Student: The site on Mini-ribonuclease 3 mixes greasy side chains with charged and polar ones. How does a small helical binder cover the former without burying the latter unpartnered?

Target: MNTKEINILALAFLGDSVYELYIRDYLLKKGINDVNKLQKETVKYVSAKNQAAIIEKLQKEGFFSSSEMNIIKRGRNNRSSNHPKNCDILTYKYATGLEALVGELYLKKNTNRLEQLFNKIWEEN

Starting binder: NDDEEDLYMILMILRGAIKDKGNEFYLENTKLSPKEFVKELKKVLKKAAKDILKELAEEYPAVYKYAKEIKKFKKDFMKDFTKEMLFLLLLSQ

A model of the two together, with the target as the first chain:
């Protein structure tokens, strides 16, 4: 399947599920064995605020390739207003960019790169 | 078309705002009775949706064009999300 032909928000939709899967897997392997505690810890990672902070930091560190940055920018919907007064909308757009990349990497079966990304995410939290 | 792409972004943002505020509520309110939890959660979700839609309407004219679709999505998602949060509460008690 050519992922370049896939709607970018469909990739973000997939990435939302994959992101949560990786976090839950990580938390289980760390020994969290109670469903309620697992959910409470997962919520801290998957929030849009946390995702936006992570992608901004990794972008500043030069972690992403130019092709990965193209995916992230498409997921942010950069055609919208450049009116910066609404921090909540910007936060969700940044989070959507990260999820679009995660969805792309998963669909292409680029597991090694996906694990590199999540190792960074865990390191930053 | 651009309006439909904007609709999808609006729905993703609306969904995210509702989820984030509901999850914040859950973190602090797992000791409420199921009935009180649902009652208070619904208030939080309605406010979250109202607040983010007001801001989305300022940025995306498509909010007005697709008002009916957005209203239906909001109602359906809040109902489904409330059920999921209640399920998690019951597991914690």
């Amino acid at each position: 399947m050519n992922t370049k032909e896939i709607n970018i928000l469909a990739l973000a939709f997939l990435g939302d599920s994959v992101y949560e899967l990786y976090i839950r897997d990580y938390l289980l392997k760390k020994g969290i064995n109670d469903v309620n505690k697992l959910q409470k810890e997962t919520v801290k990672y998957v929030s849009a605020k946390n995702q936006a902070a992570i992608i901004e930091k990794l972008q500043k560190e030069g972690f992403f390739s130019s092709s990965e940055m193209n995916i992230i920018k498409r997921g942010r919907n950069n055609r919208s207003s450049n009116h910066p007064k609404n921090c909540d909308i910007l936060t969700y757009k940044y989070a959507t960019g990260l999820e679009a990349l995660v969805g792309e990497l998963y669909l292409k079966k680029n597991t090694n790169r996906l694990e590199q990304l999540f190792n960074k995410i865990w390191e930053e939290n | 078309n651009d309006d439909e792409e904007d609709l999808y972004m609006i729905l993703m943002i609306l969904r995210g705002a509702i989820k984030d505020k509901g999850n914040e509520f859950y973190l602090e309110n797992t000791k409420l009775s199921p009935k009180e939890f649902v009652k208070e959660l619904k208030k939080v979700l309605k406010k979250a949706a109202k607040d983010i839609l007001k801001e989305l309407a300022e940025e995306y004219p498509a909010v007005y064009k697709y008002a009916k679709e957005i209203k239906k999505f909001k109602k359906d998602f809040m109902k489904d999300f409330t059920k999921e949060m209640l399920f998690l509460l019951l597991l914690s008690q």

Tutor: It must match both shape and chemistry. The structures here are models, so every effect on binding is a prediction rather than a measurement.

Student: What does Leu56Asn + Glu59Leu + Tyr60Thr do to the starting binder?

Tutor: Predicted binding is reduced. Glu59 and Tyr60 both engage target Ser80 and Lys93. Leu59 leans on target Ile89 instead and Thr60 loses contact, so the lysine probably misses its polar partners.

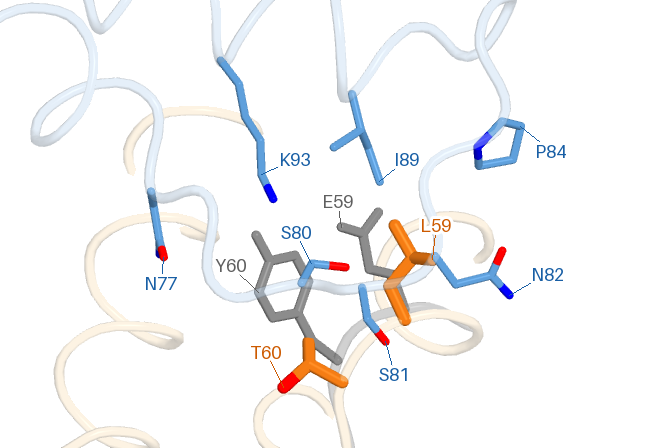
Glu59Leu and Tyr60Thr near target Ser80, Ile89 and Lys93, with old side chains gray, new ones orange and target residues blue. These views use one predicted model apiece and draw its polar contacts as dashes; some don't hold up in repeat predictions, and the text doesn't count them.

Student: And Tyr8Glu + Met12Arg + Glu55Met?

Tutor: This ranks higher and becomes the working design. In helix 1, Arg12 keeps methionine's contact with target Ala12, adding a hydrogen bond to target Thr96 and a salt bridge to target Glu99. In helix 2, Met55 removes a negative charge beside target Asp88. Either could help, while position 8 stays peripheral.

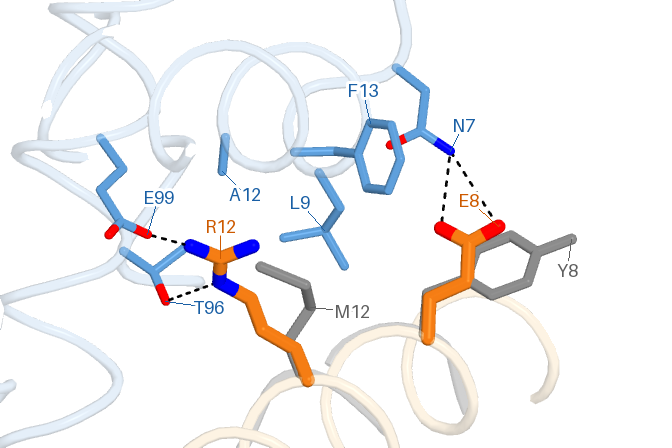
Met12Arg and Tyr8Glu with target Leu9, Ala12, Thr96 and Glu99.

Student: What about Glu8Val + Asp20Asn + Glu59Tyr?

Tutor: Predicted binding is greatly reduced, and no reliable complex emerges. The mutations remove the acids that hydrogen-bond to target Tyr92 (Asp20) and pair with target Lys93 (Glu59), which are plausible losses.

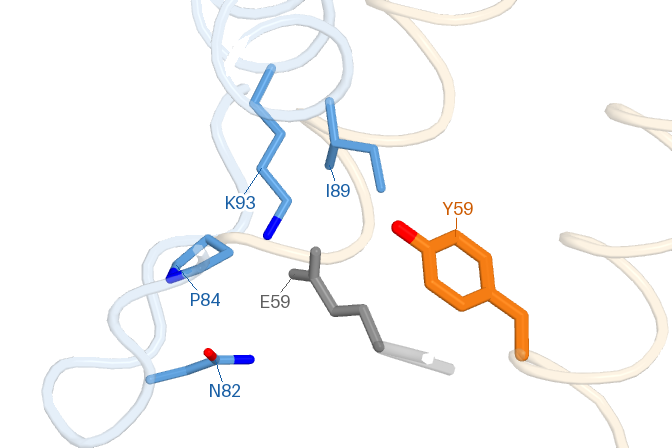
Glu59Tyr overlaid on the working design's pose, near target Pro84 and Lys93.

Student: How does Asp6Glu + Asn23Trp + Glu59Ser fare?

Tutor: It ranks far lower. Glu6 keeps the charge but loses the salt bridge to target Arg79, and short Ser59 loses the one to target Lys93. Trp23 touches target Gln39 as well as Val43, apparently without compensating.

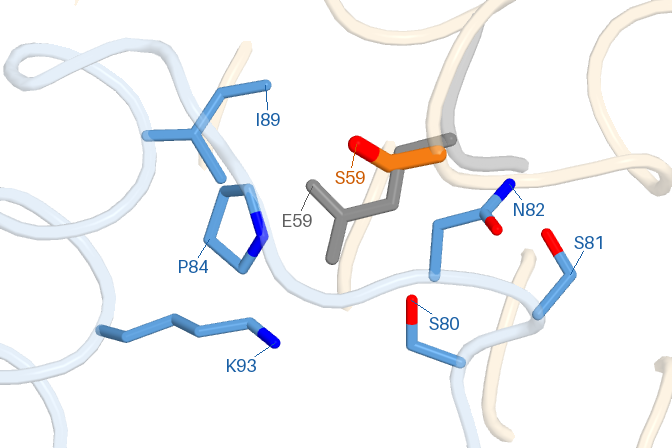
Glu59Ser near target Ser80, Pro84 and Lys93.

Student: Suppose we make Ala17Leu + Glu59Val + Tyr60Asn.

Tutor: That is computed to be strongly unfavorable. Target Lys93 loses its bonds to both Glu59 and Tyr60. Leu17 still touches target Tyr92, but without the backbone hydrogen bond that Ala17 makes.

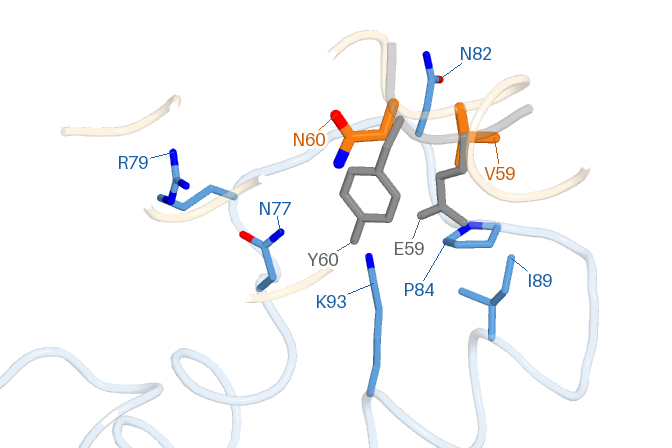
Glu59Val and Tyr60Asn near target Pro84 and Lys93.

Student: What comes of Glu8Val + Lys19Tyr + Met55His?

Tutor: The set is predicted to diminish binding. Val8 reaches target Leu9, Tyr19 meets target Val46, and His55 adds a hydrogen bond to target Asn86. However, binder Arg12 lets go of target Thr96, which may offset those gains.

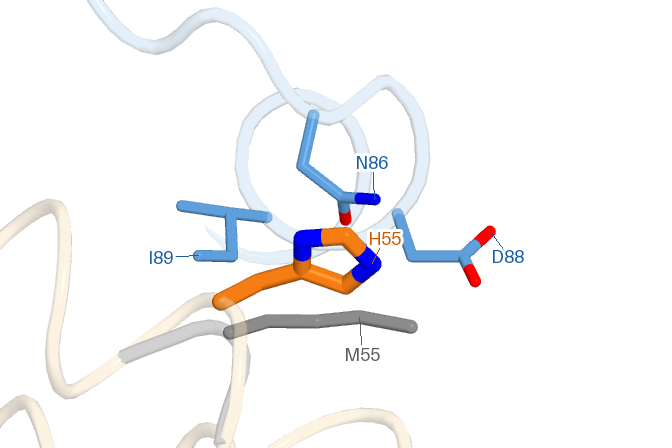
Met55His beside target Asn86, Asp88 and Ile89.

Student: And Arg15Met + Asp20Ser + Met55Asp?

Tutor: It ranks lower. Ser20 loses the hydrogen bond to target Tyr92. Asp55 gains one to target Asn86, but returns an acid to the vicinity of target Asp88, where repulsion is possible. Neither residue at 15 holds the target.

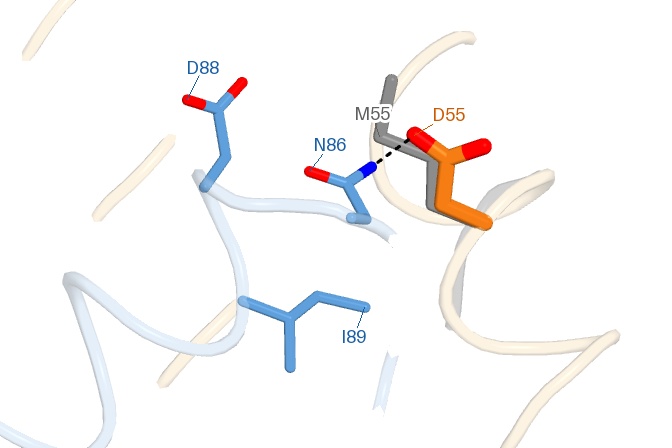
Met55Asp beside target Asn86, Asp88 and Ile89.

Student: How about Ala17Val + Leu56Met + Glu59Asp?

Tutor: Predicted binding is reduced. Asp59, one carbon shorter, touches target Pro84 but no longer pairs with target Lys93, so reach seems to matter alongside charge. Val17 loses the backbone bond to target Tyr92, while Met56 stays against target Ile89.

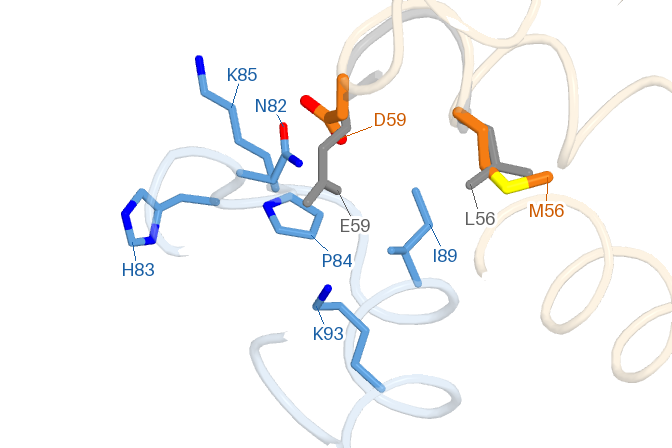
Glu59Asp and Leu56Met near target Pro84, Ile89 and Lys93.

Student: What does Asp20Ile + Met55Asn + Leu56Phe give?

Tutor: It ranks much lower, with no trustworthy pose to inspect. Isoleucine cannot replace Asp20's hydrogen bond to target Tyr92, and phenylalanine might crowd target Ile89 where Leu56 fits.

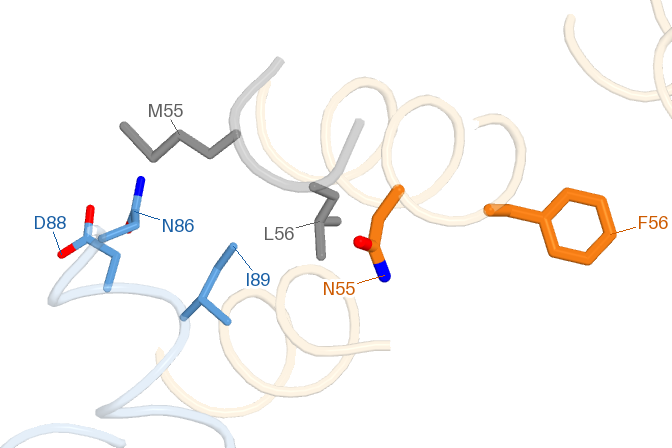
Met55Asn and Leu56Phe overlaid on the working design's pose, near target Asn86 and Ile89.

Student: And Arg12Thr + Ile52Met + Ser92Gln?

Tutor: Predicted binding is essentially unchanged, and the working design stays. Thr12 gives up the bonds to target Thr96 and Glu99. Meanwhile, Met52 reaches target Tyr92 and Gln92 hydrogen-bonds to target Asn36, where the old residues only grazed the surface. Gains and losses may cancel.

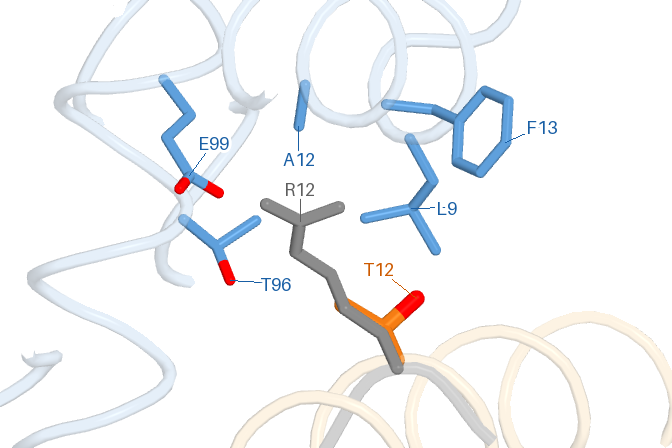
Arg12Thr near target Leu9, Thr96 and Glu99.

Student: What happens with Asp6Met + Lys19Tyr + Glu59Met?

Tutor: It is computed to be highly unfavorable, and the binder's placement is uncertain. Neutral methionines cannot reproduce the salt bridges to target Arg79 and Lys93, which may be why.

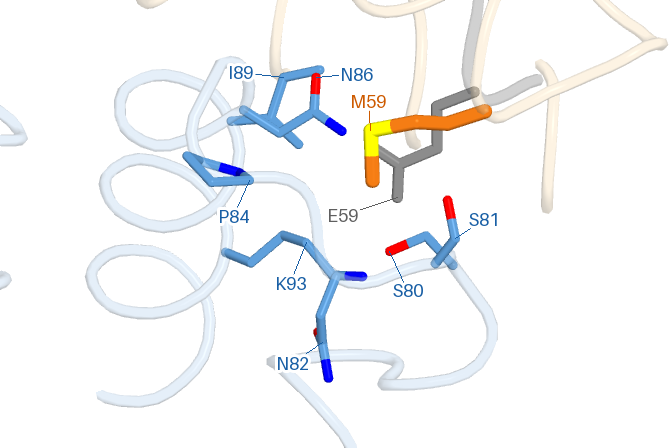
Glu59Met near target Pro84, Ile89 and Lys93.

Student: How does Glu5Leu + Ile13Leu + Tyr26Ile compare?

Tutor: It ranks far lower and yields no dependable complex. Replacing Tyr26 removes the group that hydrogen-bonds to target Asn36, and Leu13 changes the shape offered to target Tyr92. Glu5 only brushes target Leu9. The cause remains unresolved.

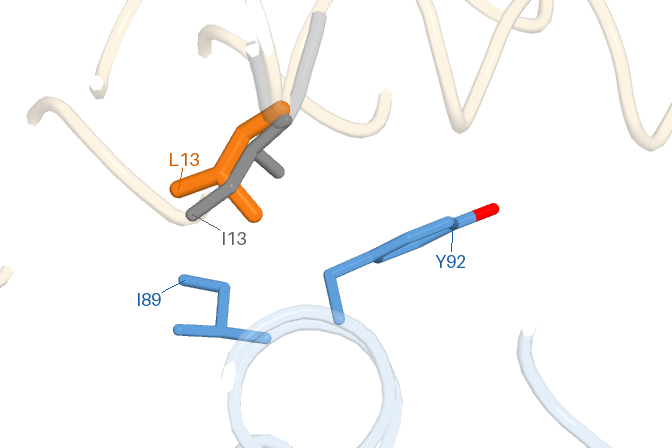
Ile13Leu overlaid on the working design's pose, beside target Ile89 and Tyr92.

Student: What about Glu8Tyr + Arg12Met + Asp80Ala?

Tutor: This is predicted to diminish binding. Tyr8 touches target Leu9 and Met12 rests against target Ala12 and Phe13, but the bonds to target Thr96 and Glu99 vanish. Binder position 80 stays off the interface. With Met55 retained, this suggests that Arg12, Glu8 or both contribute to the earlier gain.

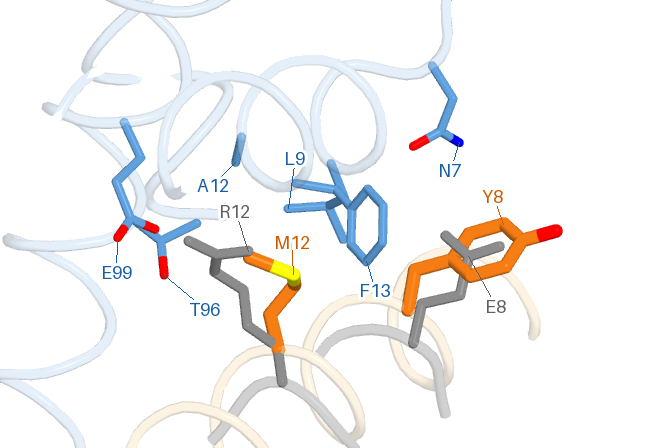
Arg12Met and Glu8Tyr with target Leu9, Phe13, Thr96 and Glu99.

Student: And Leu56Phe + Glu59Arg + Leu88Asn?

Tutor: Predicted binding is sharply reduced, without a credible pose. Arg59 would put a positive charge beside target Lys93. The other mutations replace leucines that lie against target Ile89 and Gln39, so all could contribute.

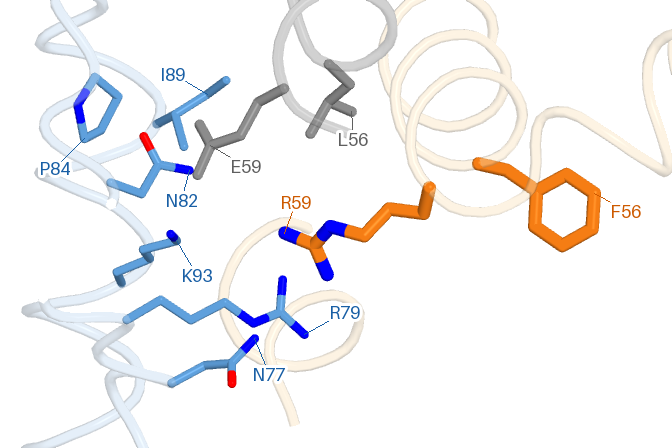
Glu59Arg and Leu56Phe overlaid on the working design's pose, near target Ile89 and Lys93.

Student: Where does Asp20Gly + Met55Glu + Glu59Val land?

Tutor: It ranks far lower, and the model cannot place it reliably. The acids facing target Tyr92 and Lys93 disappear, while one returns near target Asp88. Glycine may also loosen helix 1.

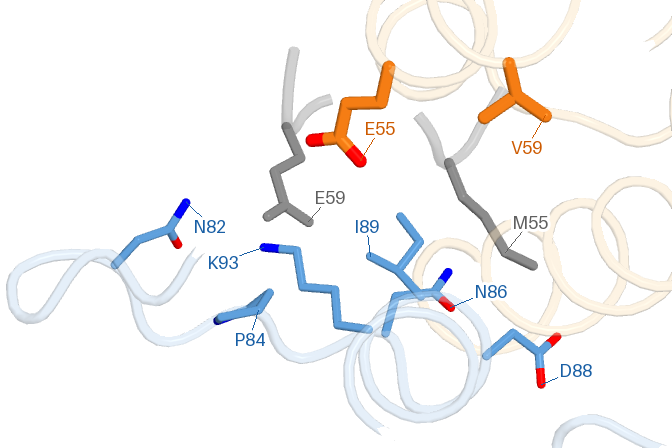
Glu59Val and Met55Glu overlaid on the working design's pose, near target Asp88 and Lys93.

Student: What does Lys21Ala + Leu27Val + Phe87Lys do?

Tutor: Predicted binding is improved, making this the working design. Val27 keeps leucine's contact with target Lys40 and adds target Val43. Binder Ile13 also reaches target Ile89, and binder Asp20 hydrogen-bonds to the backbone of target Ala48. Positions 21 and 87 make no lasting contact, though they could influence how the helices sit.

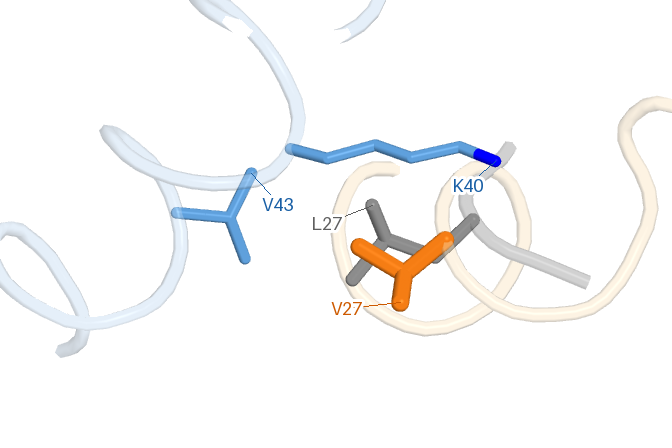
Leu27Val beside target Lys40 and Val43.

Student: How about Met9Leu + Ile52Ala + Leu88Phe?

Tutor: That is predicted to diminish binding greatly. Binder Leu9 keeps methionine's contact with target Leu9 but not target Asn77. Ala52 loses target Ile89 and Tyr92, probably leaving a gap in the hydrophobic interface. Phe88 adds target Val35, seemingly too little in return.

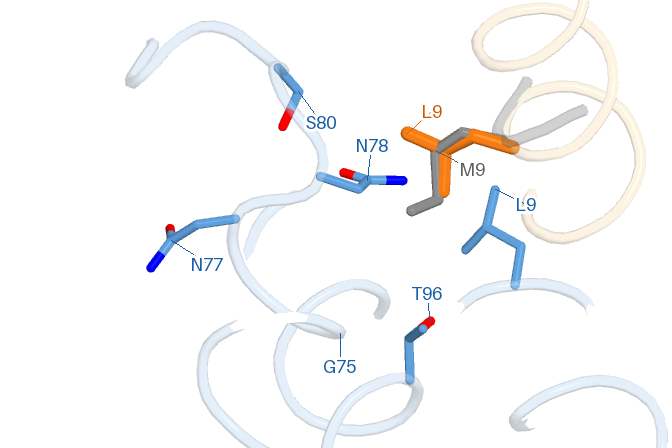
Met9Leu near target Leu9 and Asn77.

Student: And Arg15Trp + Gly16Val + Thr30Ser?

Tutor: It is computed to be favorable and is carried forward. Trp15 lies against target Phe13 and Asp16, where arginine has no stable contact. Val16 gains a side chain to set against target Tyr92, and Ser30 hydrogen-bonds to target Asn36 as well as Lys40. Added hydrophobic coverage plausibly helps, even though binder Asp20 loses its bond to target Tyr92.

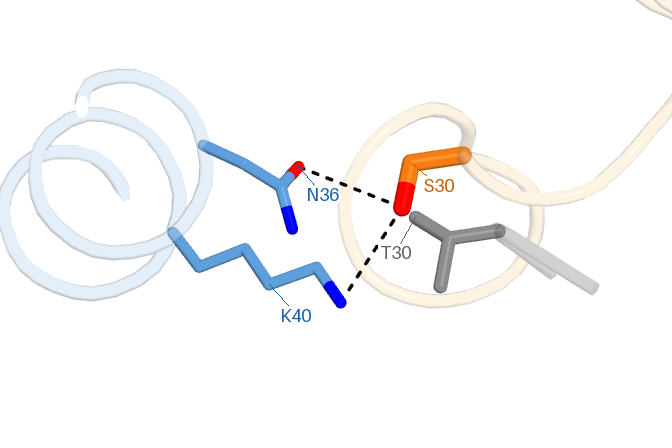
Thr30Ser beside target Asn36 and Lys40.

Student: Which design is best overall?

Tutor: This last one, which ranks far above the start and has a confidently modeled interface. It carries Tyr8Glu + Met12Arg + Arg15Trp + Gly16Val + Lys21Ala + Leu27Val + Thr30Ser + Glu55Met + Phe87Lys.

Final binder: NDDEEDLEMILRILWVAIKDAGNEFYVENSKLSPKEFVKELKKVLKKAAKDILKMLAEEYPAVYKYAKEIKKFKKDFMKDFTKEMLKLLLLSQ

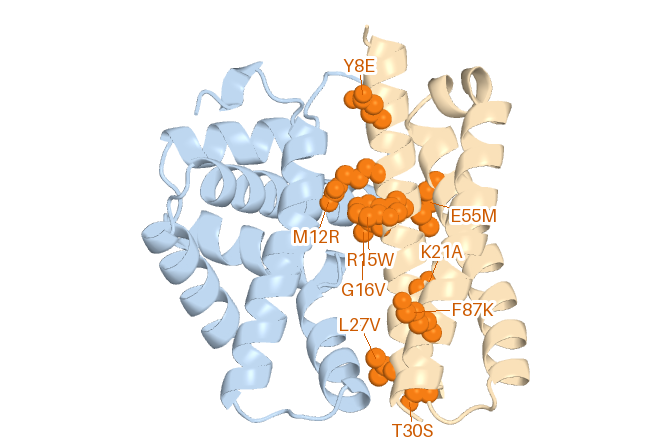
The final complex, with the target pale blue, the binder pale orange and side chains that differ from the start as orange spheres.

Student: So what does this target want from a binder?

Tutor: Since the mutations come in groups, each preference is an inference. The predictions favor hydrophobic coverage of target Ile89 and Tyr92 by binder Ile13, Val16, a small Ala17, Leu56 and isoleucine or methionine at 52. Trp15 suits target Phe13, Val27 suits target Val43, and Met9 spans target Leu9 and Asn77.

Around these, they favor polar groups with the right reach: binder Asp6 for target Arg79, Asp20 for the backbone of target Ala48, Tyr26 and Ser30 for target Asn36 and Lys40, and Tyr60 for target Lys93. Arg12 complements target Glu99, though it appears replaceable given contacts elsewhere. Every design that replaces Glu59 ranks lower, although its salt bridge to target Lys93 is absent from the final model.

They disfavor an acid at binder position 55 near target Asp88, extra bulk at 17 or 56, shrinking 52, and trading away the acids at 6, 20 and 59.